Researcher: The target is a putative restriction endonuclease domain-containing protein from Cyanobacteriota.

Target sequence: MTSTGVRLWTQDEYHRMTAAGILDPDERVELLEGQVISMAAKNPPHSATNLCAADYLRNLLTGKALIRVQDPIDLSVYSEPEPDIAVVQIDPRRYVDHHPTPAEIFLLDEG

Starting minibinder sequence: GERFWARRRFIDARARSLGVVSLVFDESGRIVDLDYVQENPAFELDAGLREIVRLIQDDYANN

Predicted starting complex, target first:
């Protein structure tokens, strides 16, 4: 018996898991530092504060930034998290063809 | 204190979480507290991030 480390998954591998149906559409998961992590359920107070913060930032930063809510970001080869809120650069196509990269992100909601 | 509804902490993705903006909202959705901490002054904030933080700071100061 040999000791094994955690096998880290790349974003590409993660997307292939989803495309192959290995990850159930009902699973709420994200890729963090090469690991597929389940996301916790949100209760009403948490959802309300997400809305509050997103509305505030969206109103304040109109024309200066876009506010992404619970959408994936392309943080690294090994990380595609779904932060509650991300403040990102304006993209004329509104990120239709890619998720925001670190160079396109101003602020991430830590929580 | 006890009237705060939520504290939301935001980090700078490009500087690997070295700058933190903490926004505190009350039940009506108004900002009632704002903290910004740059934890590693050796890192130069990009101009866009500085503008975003300034806009938030200015709004809070005028609230």
């Amino acid at each position: 018996m040999t000791s094994t480390g955690v096998r880290l998954w790349t974003q590409d591998e993660y997307h292939r898991m989803t495309a192959a149906g290995i990850l159930d559409p009902d699973e709420r998961v994200e890729l963090l530092e090469g690991q597929v992590i389940s996301m916790a359920a949100k209760n009403p107070p948490h959802s309300a504060t997400n809305l509050c913060a997103a509305d505030y930032l969206r109103n304040l930063l109109t024309g200066k930034a876009l506010i992404r809510v619970q959408d994936p970001i392309d943080l690294s080869v090994y990380s595609e998290p779904e932060p509650d809120i991300a403040v990102v650069q304006i993209d004329p196509r509104r990120y239709v063809d890619h998720h925001p990269t670190p160079a396109e992100i101003f602020l991430l909601d830590e929580g | 204190g006890e009237r705060f509804w939520a504290r939301r902490r935001f980090i700078d993705a490009r500087a690997r979480s070295l700058g933190v903006v903490s926004l505190v909202f009350d039940e009506s959705g108004r900002i009632v507290d704002l903290d910004y901490v740059q934890e590693n002054p050796a890192f130069e904030l990009d101009a866009g991030l500085r503008e975003i933080v300034r806009l938030i700071q200015d709004d809070y100061a005028n609230n």

Modeller: All structures and outcomes here are computed rather than measured, so real binding may differ.

Researcher: The binder's F10, on its first strand, rests against the target's L57, I85, L107, L108 and D109. Is F10E expected to enhance or reduce affinity?

Modeller: It is expected to reduce it greatly. No reliable bound arrangement emerges, probably because glutamate brings a charge into a mostly hydrophobic patch.

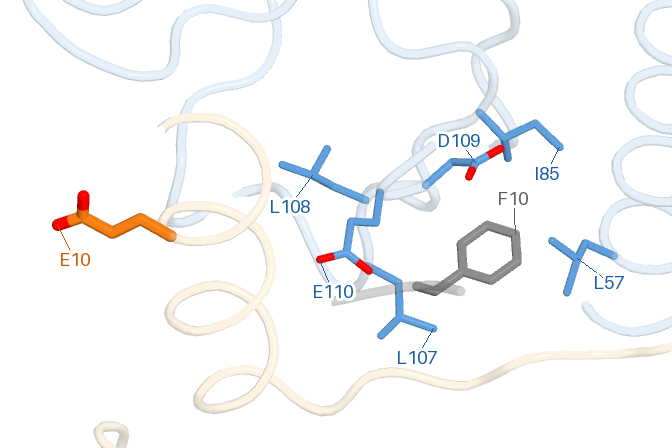
F10E is laid onto the earlier pose, with the old side chain gray, the new one orange, and target residues including L57, I85 and L107 blue. Here and below, any dashes link polar atoms that lie close in one sampled model; the discussion ignores those that don't recur across predictions.

Researcher: On the binder's helix, I52 contacts target L61 and F106. Tell me what I52E does to predicted affinity.

Modeller: It lowers it sharply, and the binder's placement becomes uncertain. Burying a carboxylate against those nonpolar side chains is likely costly.

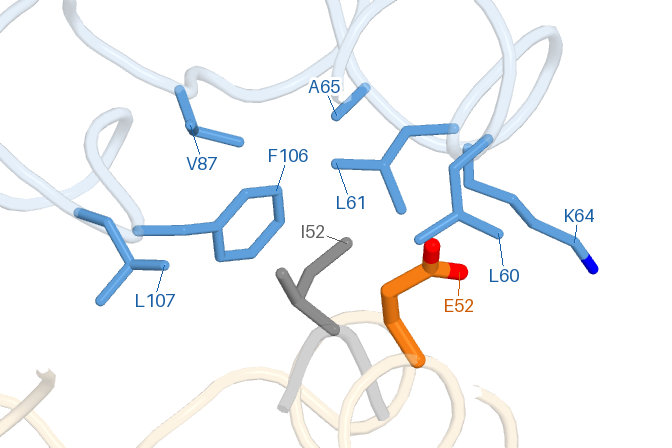
I52E is overlaid on the earlier pose beside target L61 and F106.

Researcher: Binder G29 grazes target C52, and binder D59 hydrogen-bonds to target Y56 and touches L60. Indicate whether G29Y and D59I, together with I52L, should raise, lower or preserve binding.

Modeller: They should lower it substantially. With no dependable pose, the contacts cannot show which mutation is responsible.

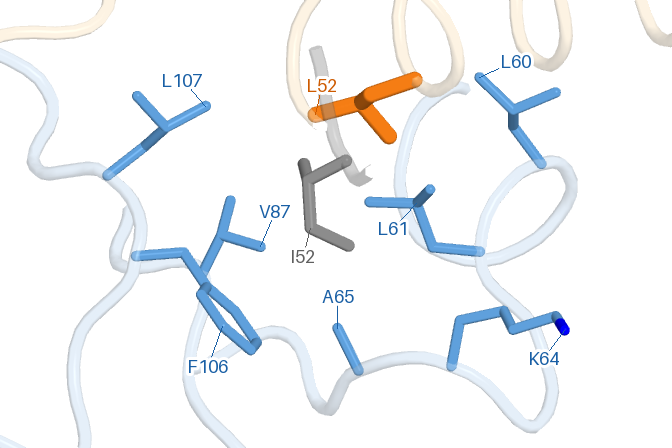
I52L is overlaid on the earlier pose near target L60, L61 and F106.

Researcher: F25, on the binder's second strand, lies against target C52, A53 and Y56. Should a variant with F25Y and I52L bind worse than the running best, still the starting design?

Modeller: Yes, it is predicted to be far worse, with no convincing placement. Both mutations are conservative, which suggests that at least one site is sensitive to small changes in shape or polarity.

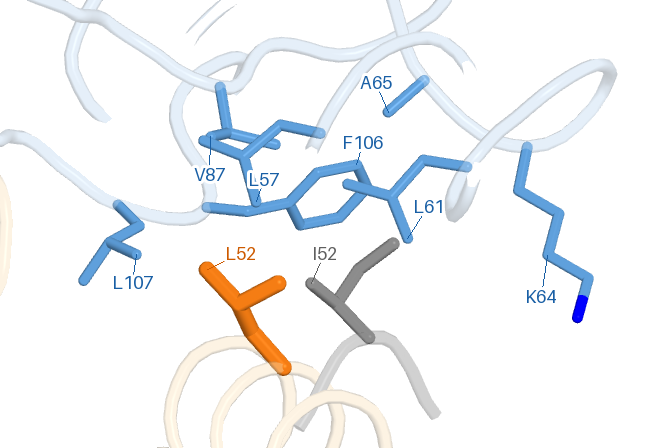
I52L is shown with target L57, L61 and F106.

Researcher: The binder's loop residue R14 touches target A103. Characterise the binding outcome of R14V with D59V.

Modeller: Severely impaired binding is predicted, and the complex is unresolved. Valine cannot make D59's hydrogen bond to target Y56, which may matter, but its effect is not separated from that of R14V.

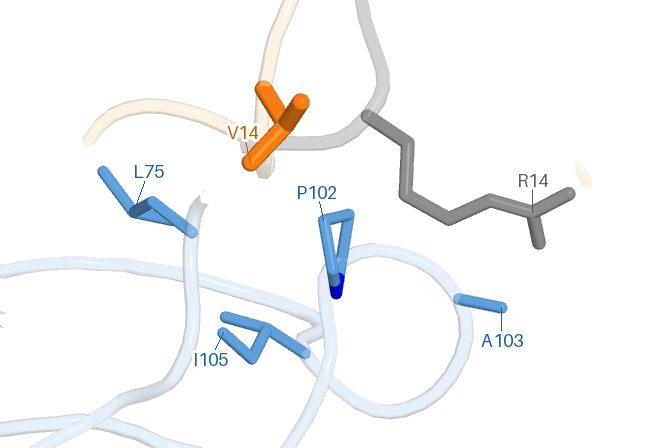
R14V is shown near target P102, A103 and I105.

Researcher: L49, on the binder's helix, meets target F106 and L107. Is L49K expected to enhance or reduce affinity?

Modeller: It is expected to enhance it greatly, and this becomes the running best. K49 keeps the F106 contact, while binder A13, R16 and V20 gain contacts with target P102, L75 and L107, respectively. Lysine may lay its carbon chain against F106 with its charge in water, letting the neighbouring regions settle closer.

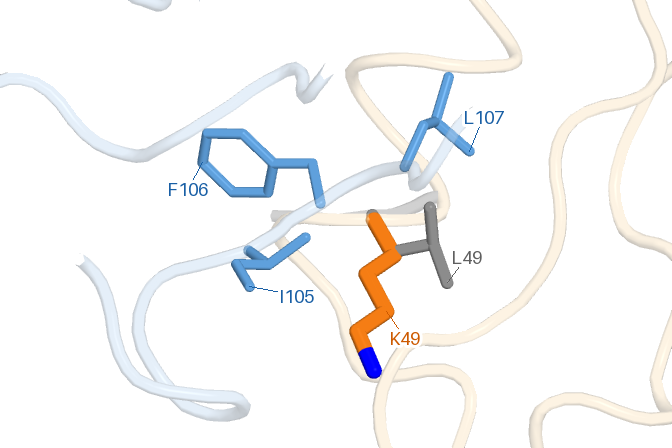
L49K is shown with target I105, F106 and L107.

Researcher: Binder W5 now covers target A48, T49 and C52, and binder I31 touches target Y56. What do W5L and I31L do to predicted affinity?

Modeller: They leave it about unchanged and are not kept. L31 still meets Y56, while L5 has no lasting contact, so the tryptophan's packing seems dispensable.

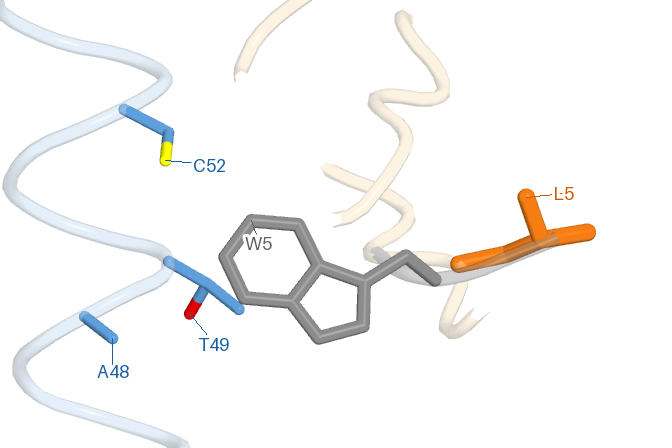
W5L is shown beside target A48, T49 and C52.

Researcher: Binder R9 holds target E110 through a backbone hydrogen bond and a salt bridge. Should R9A, with G29A near target C52 and K49R at target F106, raise, lower or preserve binding?

Modeller: It should lower it. A9 loses its hold, the binder shifts, and its R8 loses hydrogen bonds to target T49 and N50. A29 only brushes C52. R49 bonds to the backbone of target P102 and I105, apparently too little to offset the losses.

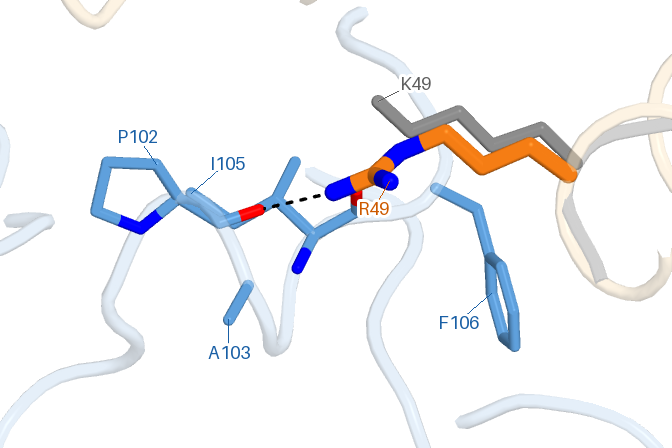
K49R is shown with target P102, I105 and F106.

Researcher: Should F25Y alone, at target C52, A53 and Y56, bind worse than the running best?

Modeller: Yes, it is predicted to be worse. Tyrosine keeps those neighbours, but binder R9 loses its backbone bond to target E110, and binder A13 leaves target P102 and I105. Accommodating the hydroxyl may nudge the binder out of alignment.

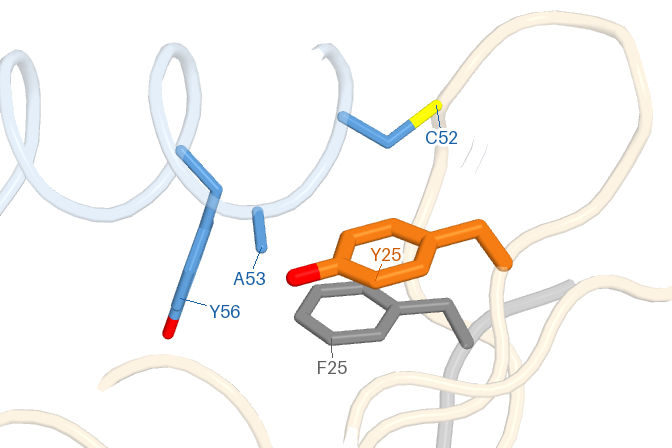
F25Y is shown against target C52, A53 and Y56.

Researcher: Binder R8 bonds to target T49 and N50 and forms salt bridges with D84 and D109. Characterise the outcome of R8H, combined with F10W and F25M at the two phenylalanine sites.

Modeller: Modelled binding is badly impaired. M25 keeps its partners, but H8 and W10 reach only target L107, and backbone bonds to target L108 and E110 disappear. Losing that strand pairing is a plausible cause.

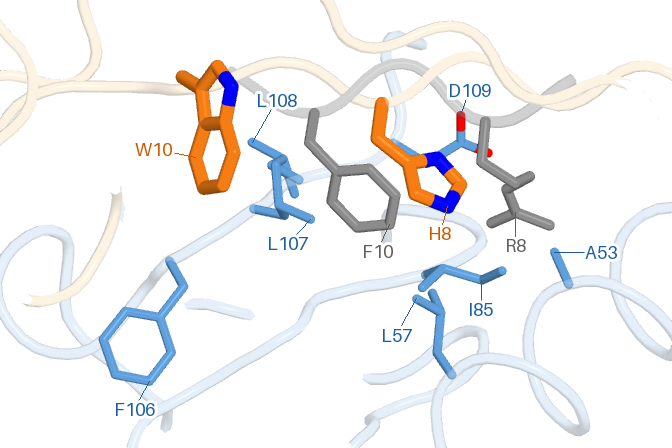
R8H and F10W are shown near target L57, L107 and D109, with the old binder laid onto the new pose.

Researcher: Binder I11 pairs its backbone with target L108 and leans on L108 and E110. Is I11K expected to enhance or reduce affinity?

Modeller: It is expected to reduce it greatly. The binder moves, and K11 makes a backbone hydrogen bond to target E33 instead. A nonpolar side chain here probably helps hold the paired strands in place.

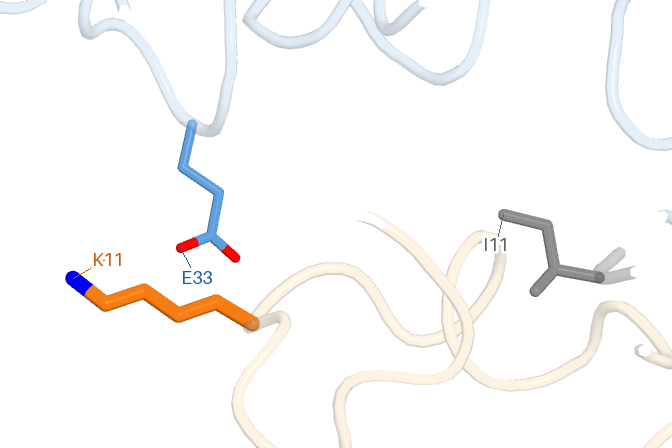
I11K is shown with target E33, with the old binder laid onto the new pose.

Researcher: Take R8K, F10R and K49H, at the binder's polar network, hydrophobic anchor and contact with target F106, respectively. Tell me what they do to predicted affinity.

Modeller: They lower it sharply. H49 stays on F106, but the pose changes: K8 only skims target E110, and R10 skims target L32, E33 and I37. The original strand pairing is lost. As with F10E, a charge in the hydrophobic patch may contribute.

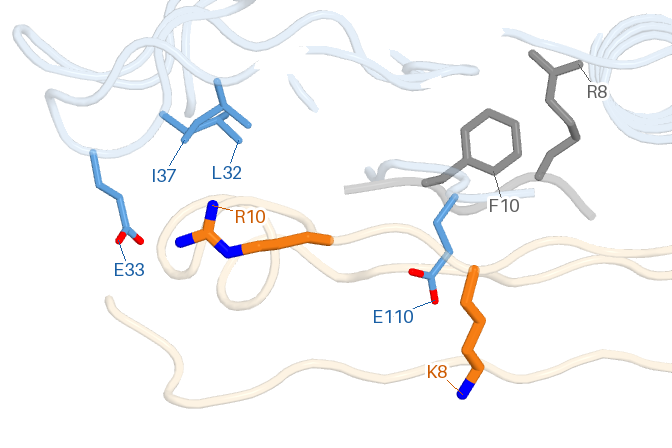
R8K and F10R are shown with target L32, E33, I37 and E110, with the old binder laid onto the new pose.

Researcher: From that same polar network and F106 contact, indicate whether R8F with K49E should raise, lower or preserve binding.

Modeller: They should raise it, and this variant becomes the running best. E49 stays on F106. F8 takes over the target patch that binder F10 occupied, touching A53, L57, I85, L107, L108 and D109. Binder R7 now pairs with target E110, and binder R9 with target L108. The strand appears to slide by two residues, which keeps a phenylalanine in the hydrophobic patch.

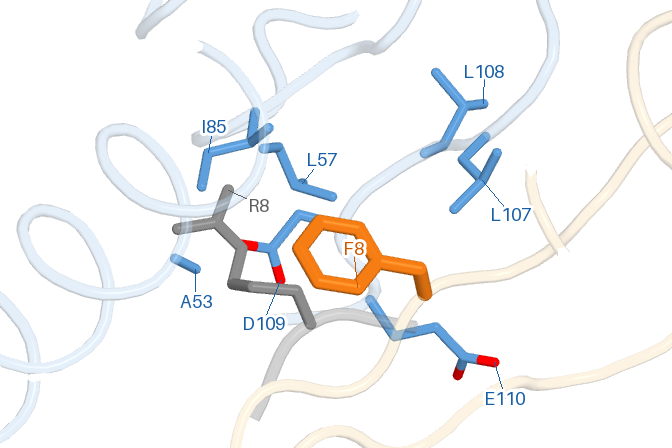
R8F is shown among target A53, L57, I85 and L107, with the old binder laid onto the new pose.

Researcher: Binder F10 now touches only target L107, and binder I31 still meets target Y56. Should the F10M and I31Y variant bind worse than the running best?

Modeller: No, it is predicted to be about the same, and it is not kept. Both residues retain their partners, while contacts elsewhere come and go. Outside the patch, position 10 seems not to need a ring.

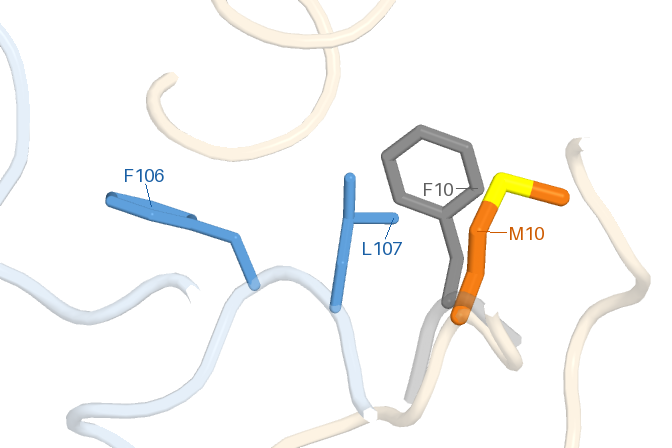
F10M is shown beside target F106 and L107.

Researcher: Binder E49 lies against target F106. Characterise the binding outcome of E49K.

Modeller: Predicted binding is essentially unchanged, so E49 stays. Lysine touches F106 too, and the sign of the charge seems unimportant. This variant also differs from the previous running best only by R8F, which points to that mutation as the source of the gain.

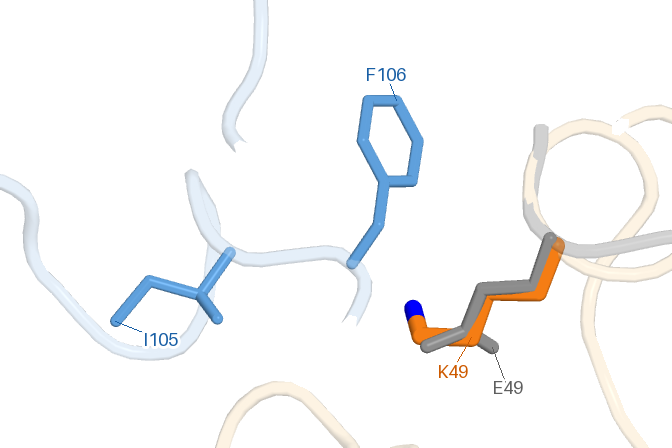
E49K is shown with target I105 and F106.

Researcher: Binder I11 now contacts target P102, I105 and L108 and pairs with the backbone of F106. Is I11F, with F10Y at target L107, expected to enhance or reduce affinity?

Modeller: It is expected to reduce it greatly. Both keep their partners, and F11 adds target L75. However, binder R7 loses its backbone bond to target E110, and binder A13 and A15 leave target A103 and P102. Extra bulk may displace the adjoining loop, though neither mutation is isolated.

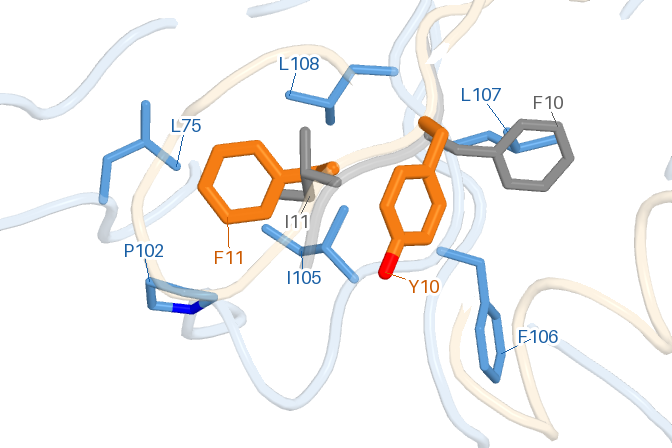
I11F and F10Y are shown with target L75, P102, I105 and L107.

Researcher: Binder R7 pairs with the backbone of target E110, and binder E51 grazes target K64. What do R7E and E51I do to predicted affinity?

Modeller: They leave it about unchanged and are not kept. E7 only brushes target L108 and D109, I51 makes no persistent contact, and binder R9 loses its salt bridge to E110. These interactions seem to contribute little in this pose.

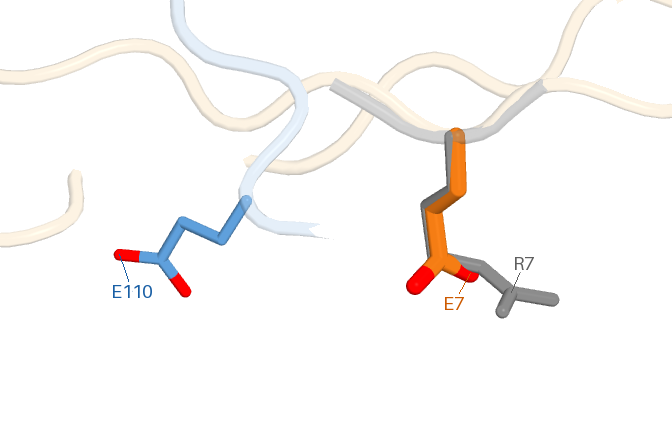
R7E is shown near target E110.

Researcher: Binder F8 fills the patch around target L57 and I85, while binder W5 skims target T49 and binder I31 touches target Y56. Should W5L, F8A and I31L raise, lower or preserve binding?

Modeller: They should raise it, and all three are kept. L5 and L31 behave like their predecessors. A8 reaches only target L107 and D109, binder V21 gains a contact with L107, and binder R7 loses its backbone bond. The contacts do not readily explain the gain. W5L with I31L was neutral earlier, which hints at F8A, but that was in a different pose.

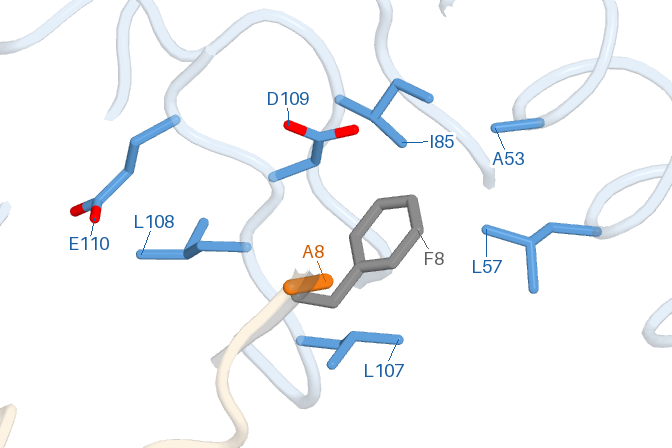
F8A is shown with target L57, I85, L107 and D109.

Researcher: Which design comes out best overall?

Modeller: The one carrying W5L, R8A, I31L and L49E relative to the start. It is predicted to bind far better than the starting design, with a confidently modelled interface.

Final sequence: GERFLARARFIDARARSLGVVSLVFDESGRLVDLDYVQENPAFELDAGEREIVRLIQDDYANN

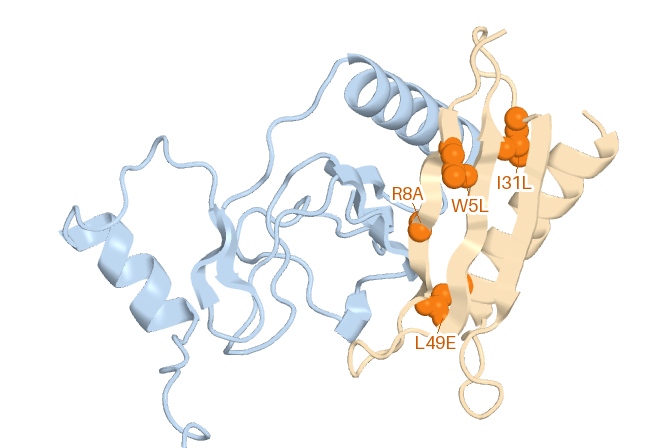
The whole final complex is shown with the target pale blue, the binder pale orange, and side chains that differ from the start as orange spheres.

Researcher: What does this target want from a binder?

Modeller: The predictions favor a binder strand paired with the target's backbone, here through R9 to target L108 and I11 to target F106. Isoleucine suits position 11, whereas lysine fares poorly, as does phenylalanine combined with F10Y. Position 10 favors a hydrophobic side chain. Position 8 can do without arginine's polar network, and alanine serves in the best design.

Around that strand, they favor nonpolar packing: binder F25 against target C52, A53 and Y56, and binder I52 against target L61 and F106. The binder's helix also covers target L60 with L55 and I56, both untested, and bonds to target Y56 through D59, whose replacements fare poorly but never occur alone. Binder position 49 does better with a long charged residue, lysine or glutamate, than with leucine, while positions 5, 31 and 51 appear tolerant.

They argue against charge on the binder's hydrophobic anchors and against a hydroxyl at position 25. Larger side chains offer no assurance of better predicted binding, since a mutation can keep its own contacts while others are lost nearby.